Scientist: The target is acyl carrier protein from Bacteroidota: MERKEVFEKLNEIFRDVLDNEEIELNDNTCADDIEEWTSLTHIQLIVEIEKTLKLRFTSEEILEWNNVGEMVDSILAK

The starting nanobody, numbered sequentially along its chain, is: QVQLVESGGGLVQAGGSLRLSCAASGSISSIDTVGWYRQAPGKERELVAAISISDGSTYYADSVKGRFTISRDNAKNTVYLQMNSLKPEDTAVYYCAAFGGRPFDAYWGQGTQVTVSS

This is the structural model for those sequences.
């Protein structure tokens, strides 16, 4: 899976889970940039990403990401 | 410095009910969400339910919707998972987790065993 494809999938997931169709993710996007991205919706986002992309994150991985770019790096390393 | 203590697990017949409790102590003012996860032998940990501390919003995994209810008693700093219509596939160790801050931090309890016999 290529980086561009991962971003397109994440855009769809974020927009749906956070109920905000204006979201456009980039490498530097972080939780502070998106009001709807809270600790609850973070957990929901992780569940939906794991389901859609058929992968699992460790508890350590989901706590280490400072931005979406790091999240994408984790996805691509799977 | 958040400590989470789970209780309420045990052995129950299929169709029965259990109520799990997760008592939080320590530096809990930064906690935004409390969730329940479970892990069956040989399987990965999965989210079961979660509740927002501030507005009471909830999330439920599809496998438990309509059967499990998560709730919070703010005065006791305790989150409950009411589990009804239990099935053998609900058998697992149930873990309480607390999440908060940005970037997000997480704290985990030690777990409580739930066993559902047929």

Colleague: All the interfaces here are modelled, and the effects on binding are predicted from them rather than measured.

Scientist: If isoleucine in place of the binder's Ser30 were the only difference from the starting design, would predicted binding remain the same?

Colleague: Yes, about the same. Neither side chain makes lasting contact with the target from this CDR1 position, so the added hydrophobic surface seems to have nothing to rest against. The starting sequence remains the working design.

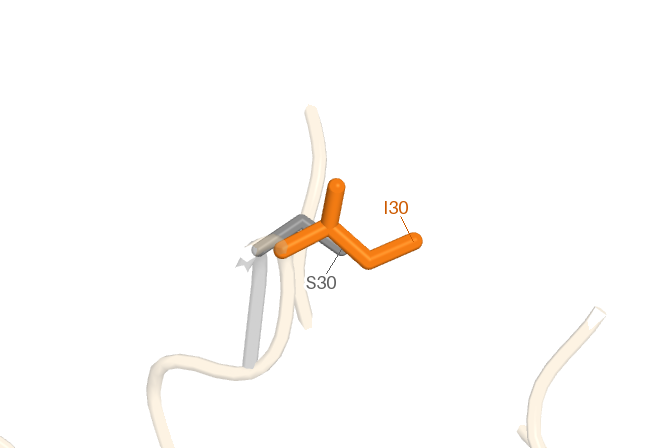
Isoleucine (new, orange) in place of Ser30 (old, gray), with no target residue, otherwise shown in blue, near enough to draw. Dashes in these pictures mark polar contacts in a single prediction; only those that persist from model to model count as bonds in the text.

Scientist: Is predicted binding worse or better with tyrosine in place of Arg102, in CDR3?

Colleague: Neither; it is essentially unchanged. Arginine hydrogen-bonds to the backbone of the target's Ala31 and Trp37 and rests against Ala31. Tyrosine gives up those bonds but lies against the target's Cys30, Ala31 and Asp32. Broader packing may make up for the lost polar contacts. Arg102 stays.

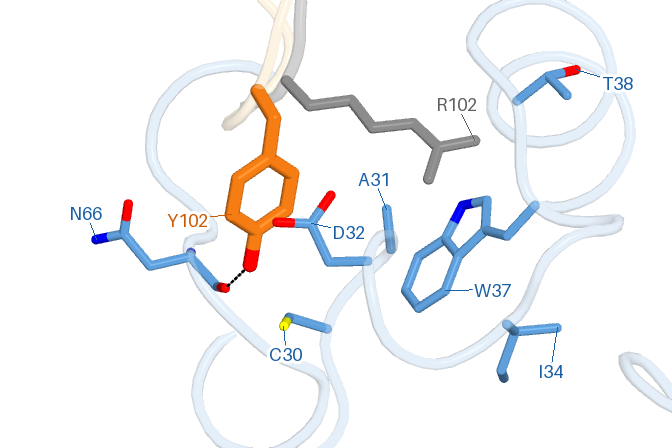
Tyrosine in place of Arg102, with target residues including Cys30, Ala31, Asp32 and Trp37.

Scientist: How does binding shift, if at all, with tyrosine in place of Phe99?

Colleague: It is predicted to shift downward. Both rings sit against the target's Ile43 from CDR3, so the contacts don't explain the difference. Possibly the added hydroxyl is costly to shield from water beside a hydrophobic residue.

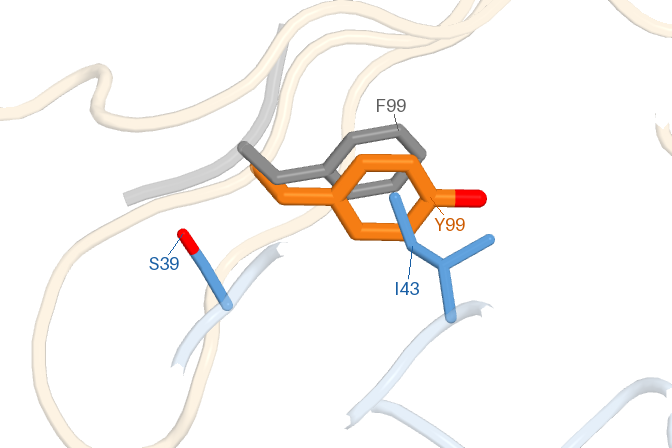
Tyrosine in place of Phe99, with the target's Ser39 and Ile43.

Scientist: Could you tell me whether glycine in place of Phe99 improves affinity?

Colleague: No, predicted affinity drops sharply. Glycine removes the ring that covers the target's Ile43, and the variant has no reliably modelled binding position. Together with the tyrosine result, this suggests the site favours a side chain that is both large and nonpolar.

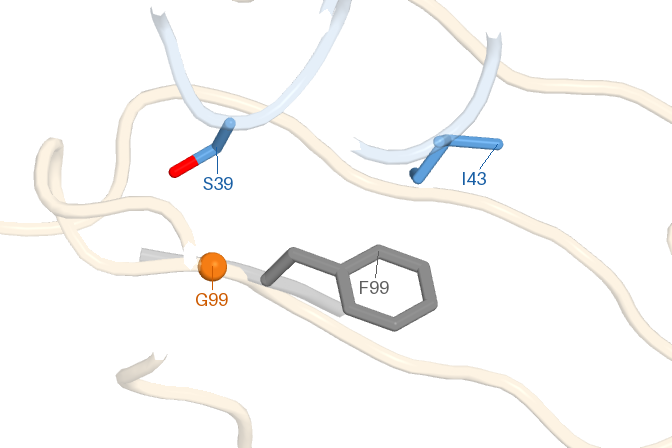
Glycine in place of Phe99, with the target's Ser39 and Ile43.

Scientist: Does aspartate in place of Ser52, in CDR2, make the association less stable?

Colleague: No, computed stability is about the same. Serine only grazes the target's Leu40, and so does aspartate, whose charge finds no partner on the target. The working design keeps serine.

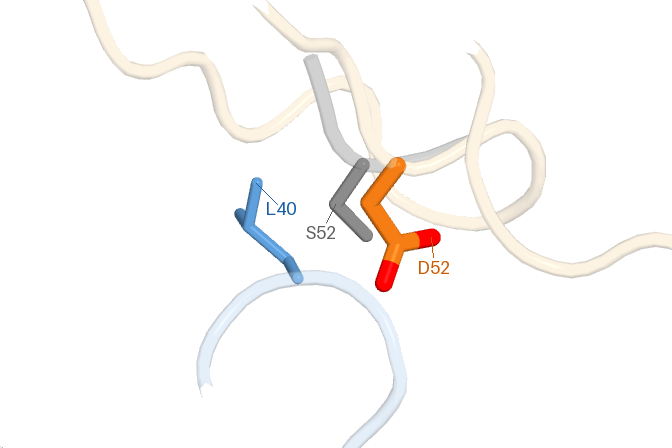
Aspartate in place of Ser52, with the target's Leu40.

Scientist: Does asparagine in place of Arg102 favour binding or disfavour it?

Colleague: It strongly disfavours it in the prediction, and the binder can no longer be placed with confidence. Asparagine can donate hydrogen bonds, but it is probably too short to reach the target backbone as arginine does, and too small to offer tyrosine's packing instead.

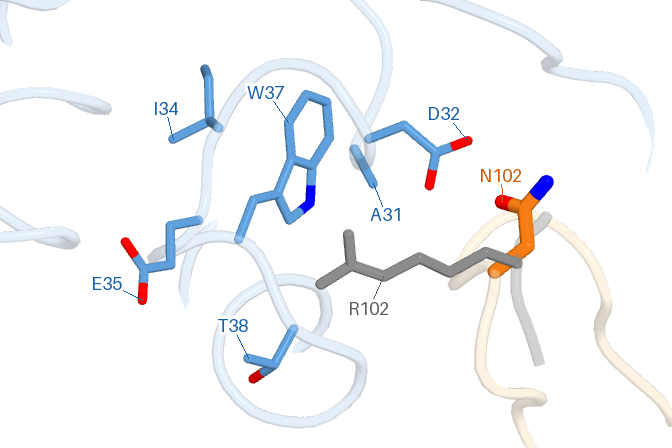
Asparagine in place of Arg102, with target residues including Ala31, Asp32, Ile34 and Trp37.

Scientist: With proline in place of the binder's Asp32 as the only change, would binding stay the same?

Colleague: No, it would be expected to decrease greatly. This CDR1 aspartate only brushes the target's Ser39, yet the proline variant yields no dependable complex. So light a contact hardly accounts for the loss. Proline restricts the backbone and removes its amide hydrogen, which may distort the loop where the binder's Thr33 hydrogen-bonds to Ser39.

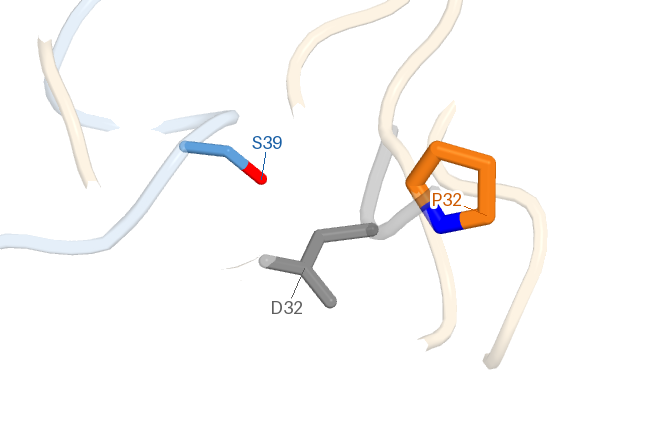
Proline in place of the binder's Asp32, with the target's Ser39.

Scientist: Is binding worse or better with arginine in place of Ser57, in CDR2?

Colleague: Better, by prediction, and Arg57 joins the working design. Serine skims the target's Leu40, while arginine also reaches Thr38, though both contacts are faint. No salt bridge appears, so the cause is uncertain. The target is rich in acidic residues, and an extra positive charge may help from a distance.

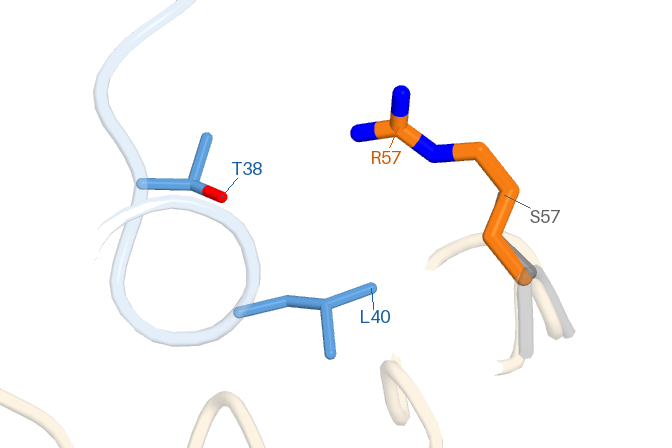
Arginine in place of Ser57, with the target's Thr38 and Leu40.

Scientist: Against that working design, does binding shift with asparagine in place of Ser52?

Colleague: Computed binding shifts downward. Asparagine has the same glancing contact with the target's Leu40 as serine, which leaves the drop unexplained. The similarly sized aspartate is tolerated, though in a design without Arg57, so size alone is a doubtful explanation.

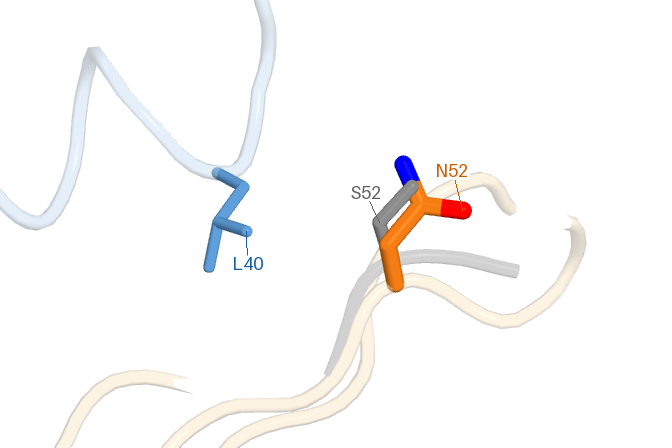
Asparagine in place of Ser52, with the target's Leu40.

Scientist: Does serine in place of Phe104 improve affinity?

Colleague: No, predicted affinity falls a long way. In the working design this CDR3 ring nestles among the target's Ala31, Trp37, Thr38, Ser39 and His42, where a loop runs into a helix. A small polar serine would probably leave that space unfilled, and no convincing bound arrangement emerges.

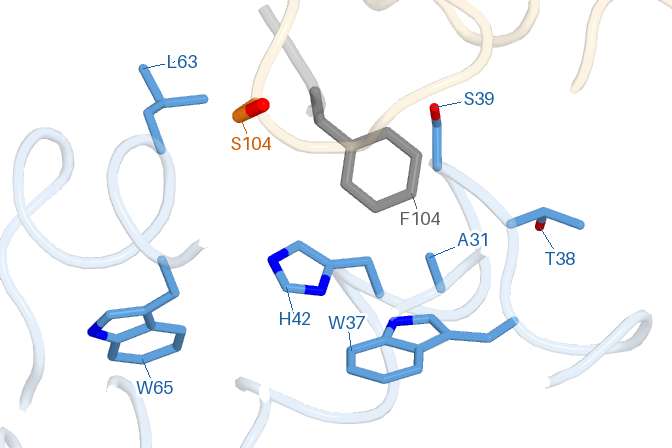
Serine in place of Phe104, with target residues including Ala31, Trp37, Thr38, Ser39 and His42.

Scientist: Does threonine in place of Ser52 make the association less stable?

Colleague: Yes, the modelled association becomes less stable. Threonine, with its extra methyl group, makes fuller contact with the target's Leu40, but the salt bridge between the binder's framework Asp62 and the target's Lys51 disappears. The branched side chain may nudge the binder enough that a local gain costs more elsewhere.

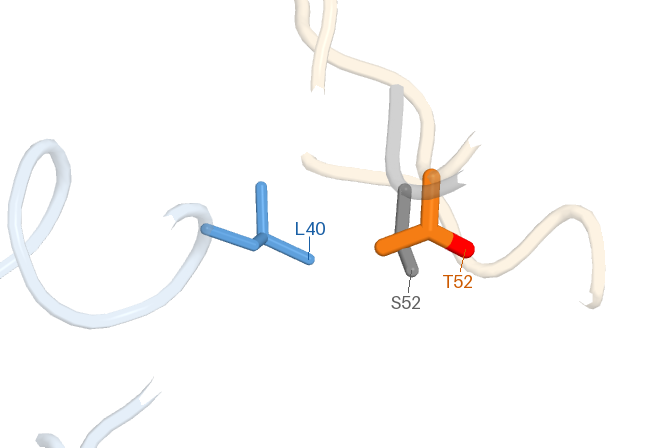
Threonine in place of Ser52, with the target's Leu40.

Scientist: Does methionine in place of Ala50, in CDR2, favour binding or disfavour it?

Colleague: It is predicted to disfavour it heavily. Alanine lightly touches the target's Leu40 and Ile43, whereas the methionine variant has no trustworthy placement. Methionine suits those hydrophobic neighbours chemically, so the likelier problem is a lack of room for its long side chain.

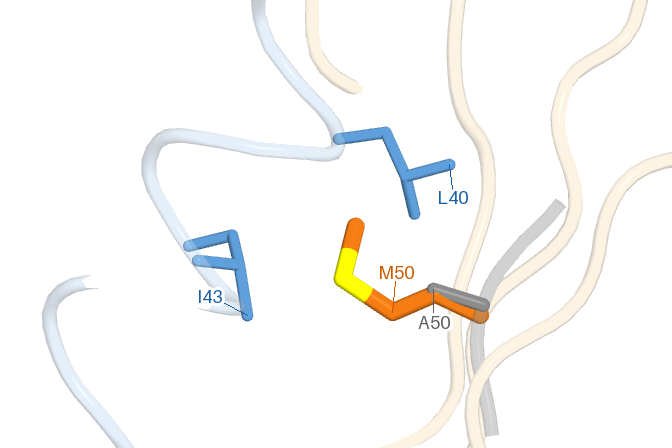
Methionine in place of Ala50, with the target's Leu40 and Ile43.

Scientist: If leucine in place of Gly100 were the only difference from the working design, would binding remain the same?

Colleague: No, predicted binding would increase greatly, and Leu100 is carried forward alongside Arg57. Glycine has no persistent target contact here in CDR3, and leucine only just reaches the target's Ser39. The clearer changes are elsewhere: the binder's Asp32 now presses against Ser39 and hydrogen-bonds to it, and Phe99 gains contact with the target's Leu63. Replacing a flexible glycine may settle CDR3 into a shape that seats these other residues better.

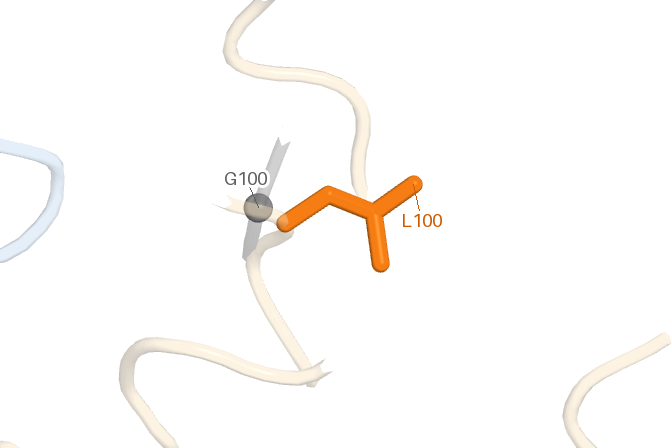
Leucine in place of Gly100, with no target residue near enough to draw.

Scientist: Is binding worse or better with proline in place of Ser52?

Colleague: Far worse, as predicted. Serine's contact with the target's Leu40 is marginal, but with proline the whole bound arrangement becomes uncertain. Its ring may be incompatible with the backbone shape of CDR2. None of the substitutions at this position improves on serine.

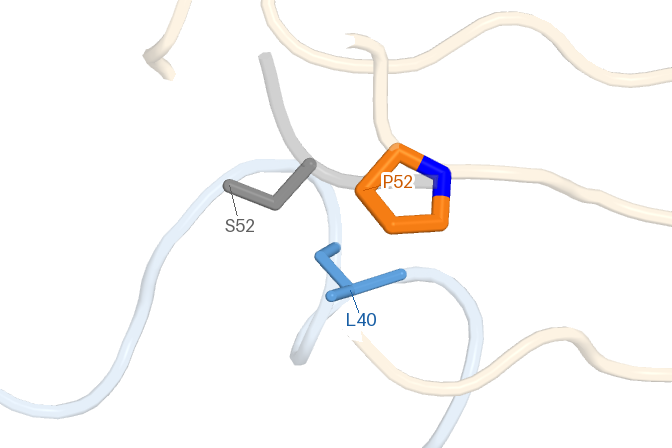
Proline in place of Ser52, with the target's Leu40.

Scientist: Can you tell me how binding shifts, if at all, with isoleucine in place of Ala106?

Colleague: The predicted shift is downward. This CDR3 alanine rests on the target's Leu63. Isoleucine reaches both Ile62 and Leu63, but the binder's Phe99 loses its own contact with Leu63. The larger side chain may be crowding out a more useful interaction.

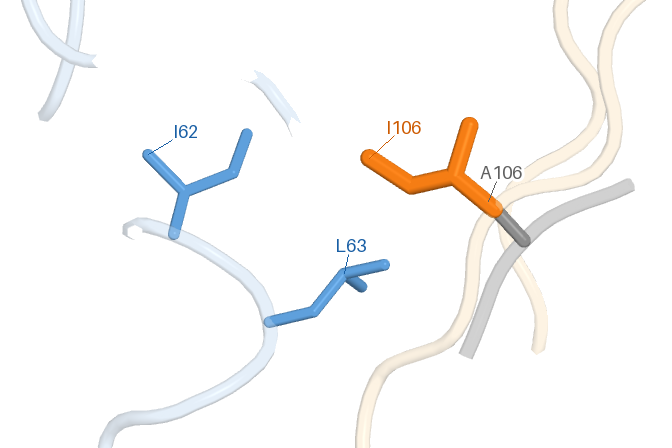
Isoleucine in place of Ala106, with the target's Ile62 and Leu63.

Scientist: I'd like to know whether glycine in place of the binder's Asp32 improves affinity.

Colleague: No, computed affinity drops steeply. Aspartate's hydrogen bond and packing with the target's Ser39 dwindle to a faint touch, and the binder's framework Leu47 loses contact with the target's Val47. Glycine may also loosen CDR1. Since proline fares badly too, both the side chain and the loop's shape probably matter here.

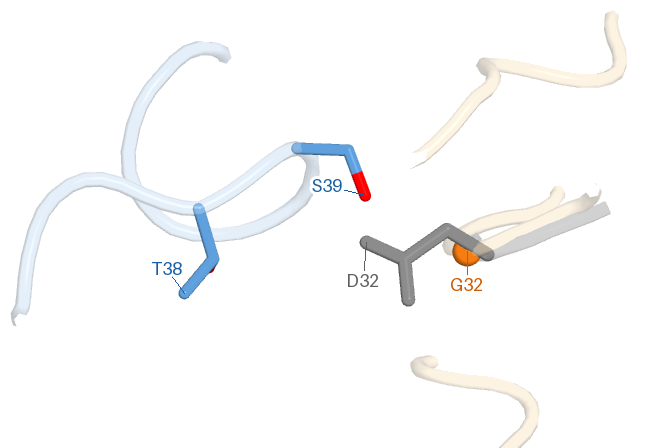
Glycine in place of the binder's Asp32, with the target's Thr38 and Ser39.

Scientist: Does asparagine in place of Tyr59 make the association less stable?

Colleague: Yes, it is predicted to be much less stable. This CDR2 tyrosine lies across the target's Gln44 and Val47, about one helical turn apart. Asparagine probably lacks the reach and flat surface to span them, and the variant gives no well-defined complex.

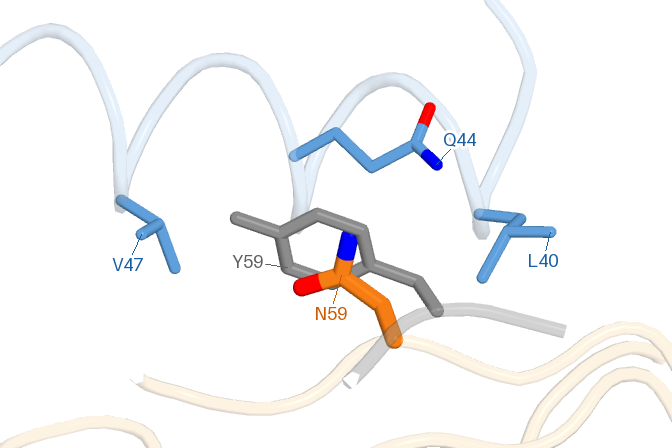
Asparagine in place of Tyr59, with the target's Leu40, Gln44 and Val47.

Scientist: Does lysine in place of Tyr59 favour binding or disfavour it?

Colleague: It greatly disfavours predicted binding, again leaving the binder's placement unresolved. Lysine has length, but it is slender, flexible and charged. Both substitutions suggest that the target's Gln44 and Val47 are better served by a broad ring, and that polarity or positive charge cannot stand in for it.

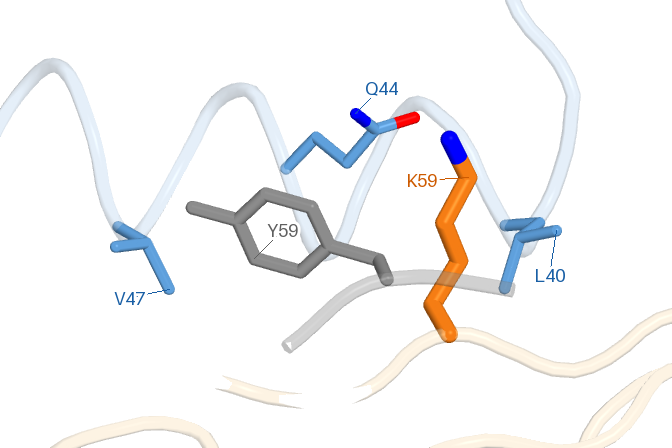
Lysine in place of Tyr59, with the target's Leu40, Gln44 and Val47.

Scientist: Which design comes out best overall?

Colleague: The one with arginine in place of Ser57 and leucine in place of Gly100. It is predicted to bind far better than the starting nanobody, and its interface is modelled with confidence. Its sequence is: QVQLVESGGGLVQAGGSLRLSCAASGSISSIDTVGWYRQAPGKERELVAAISISDGRTYYADSVKGRFTISRDNAKNTVYLQMNSLKPEDTAVYYCAAFLGRPFDAYWGQGTQVTVSS

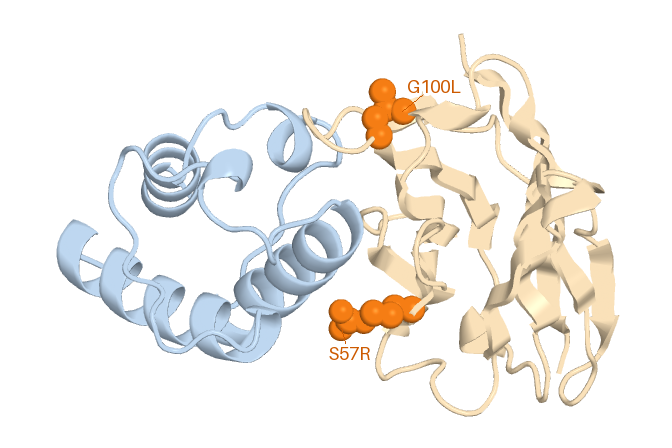
The whole final complex, with the target pale blue, the binder pale orange, and the binder's Arg57 and Leu100 side chains as orange spheres.

Scientist: So what does this target want from a binder?

Colleague: The predictions favour nonpolar and aromatic cover along the target helix that carries Ser39 to Val47. The binder's Phe104 fills the space beside the target's Trp37 and His42, Phe99 bridges Ile43 and Leu63, Tyr59 spans Gln44 and Val47, and framework Leu47 rests on Ile43 and Val47.

Polar contacts surround that core. The binder's Asp32 and Thr33 hydrogen-bond to the target's Ser39, and its Asp62 pairs with the target's Lys51. Arg102 bonds to the target backbone at Ala31, Ile34 and Trp37 and forms a salt bridge with the target's Asp32. A large side chain seems to be needed there, since tyrosine does about as well in the starting design. Leucine at binder position 100 and arginine at 57 are favoured despite little direct contact, perhaps through loop shape and charge.

The predictions argue against replacing the binder's aromatic contacts with small or polar residues, adding a hydroxyl to Phe99, shortening Arg102, or putting proline at 32 or 52 or glycine at 32. They also favour keeping Ala50, Ser52 and Ala106 small, since extra bulk may not fit, and closer packing in one place can cost a contact in another.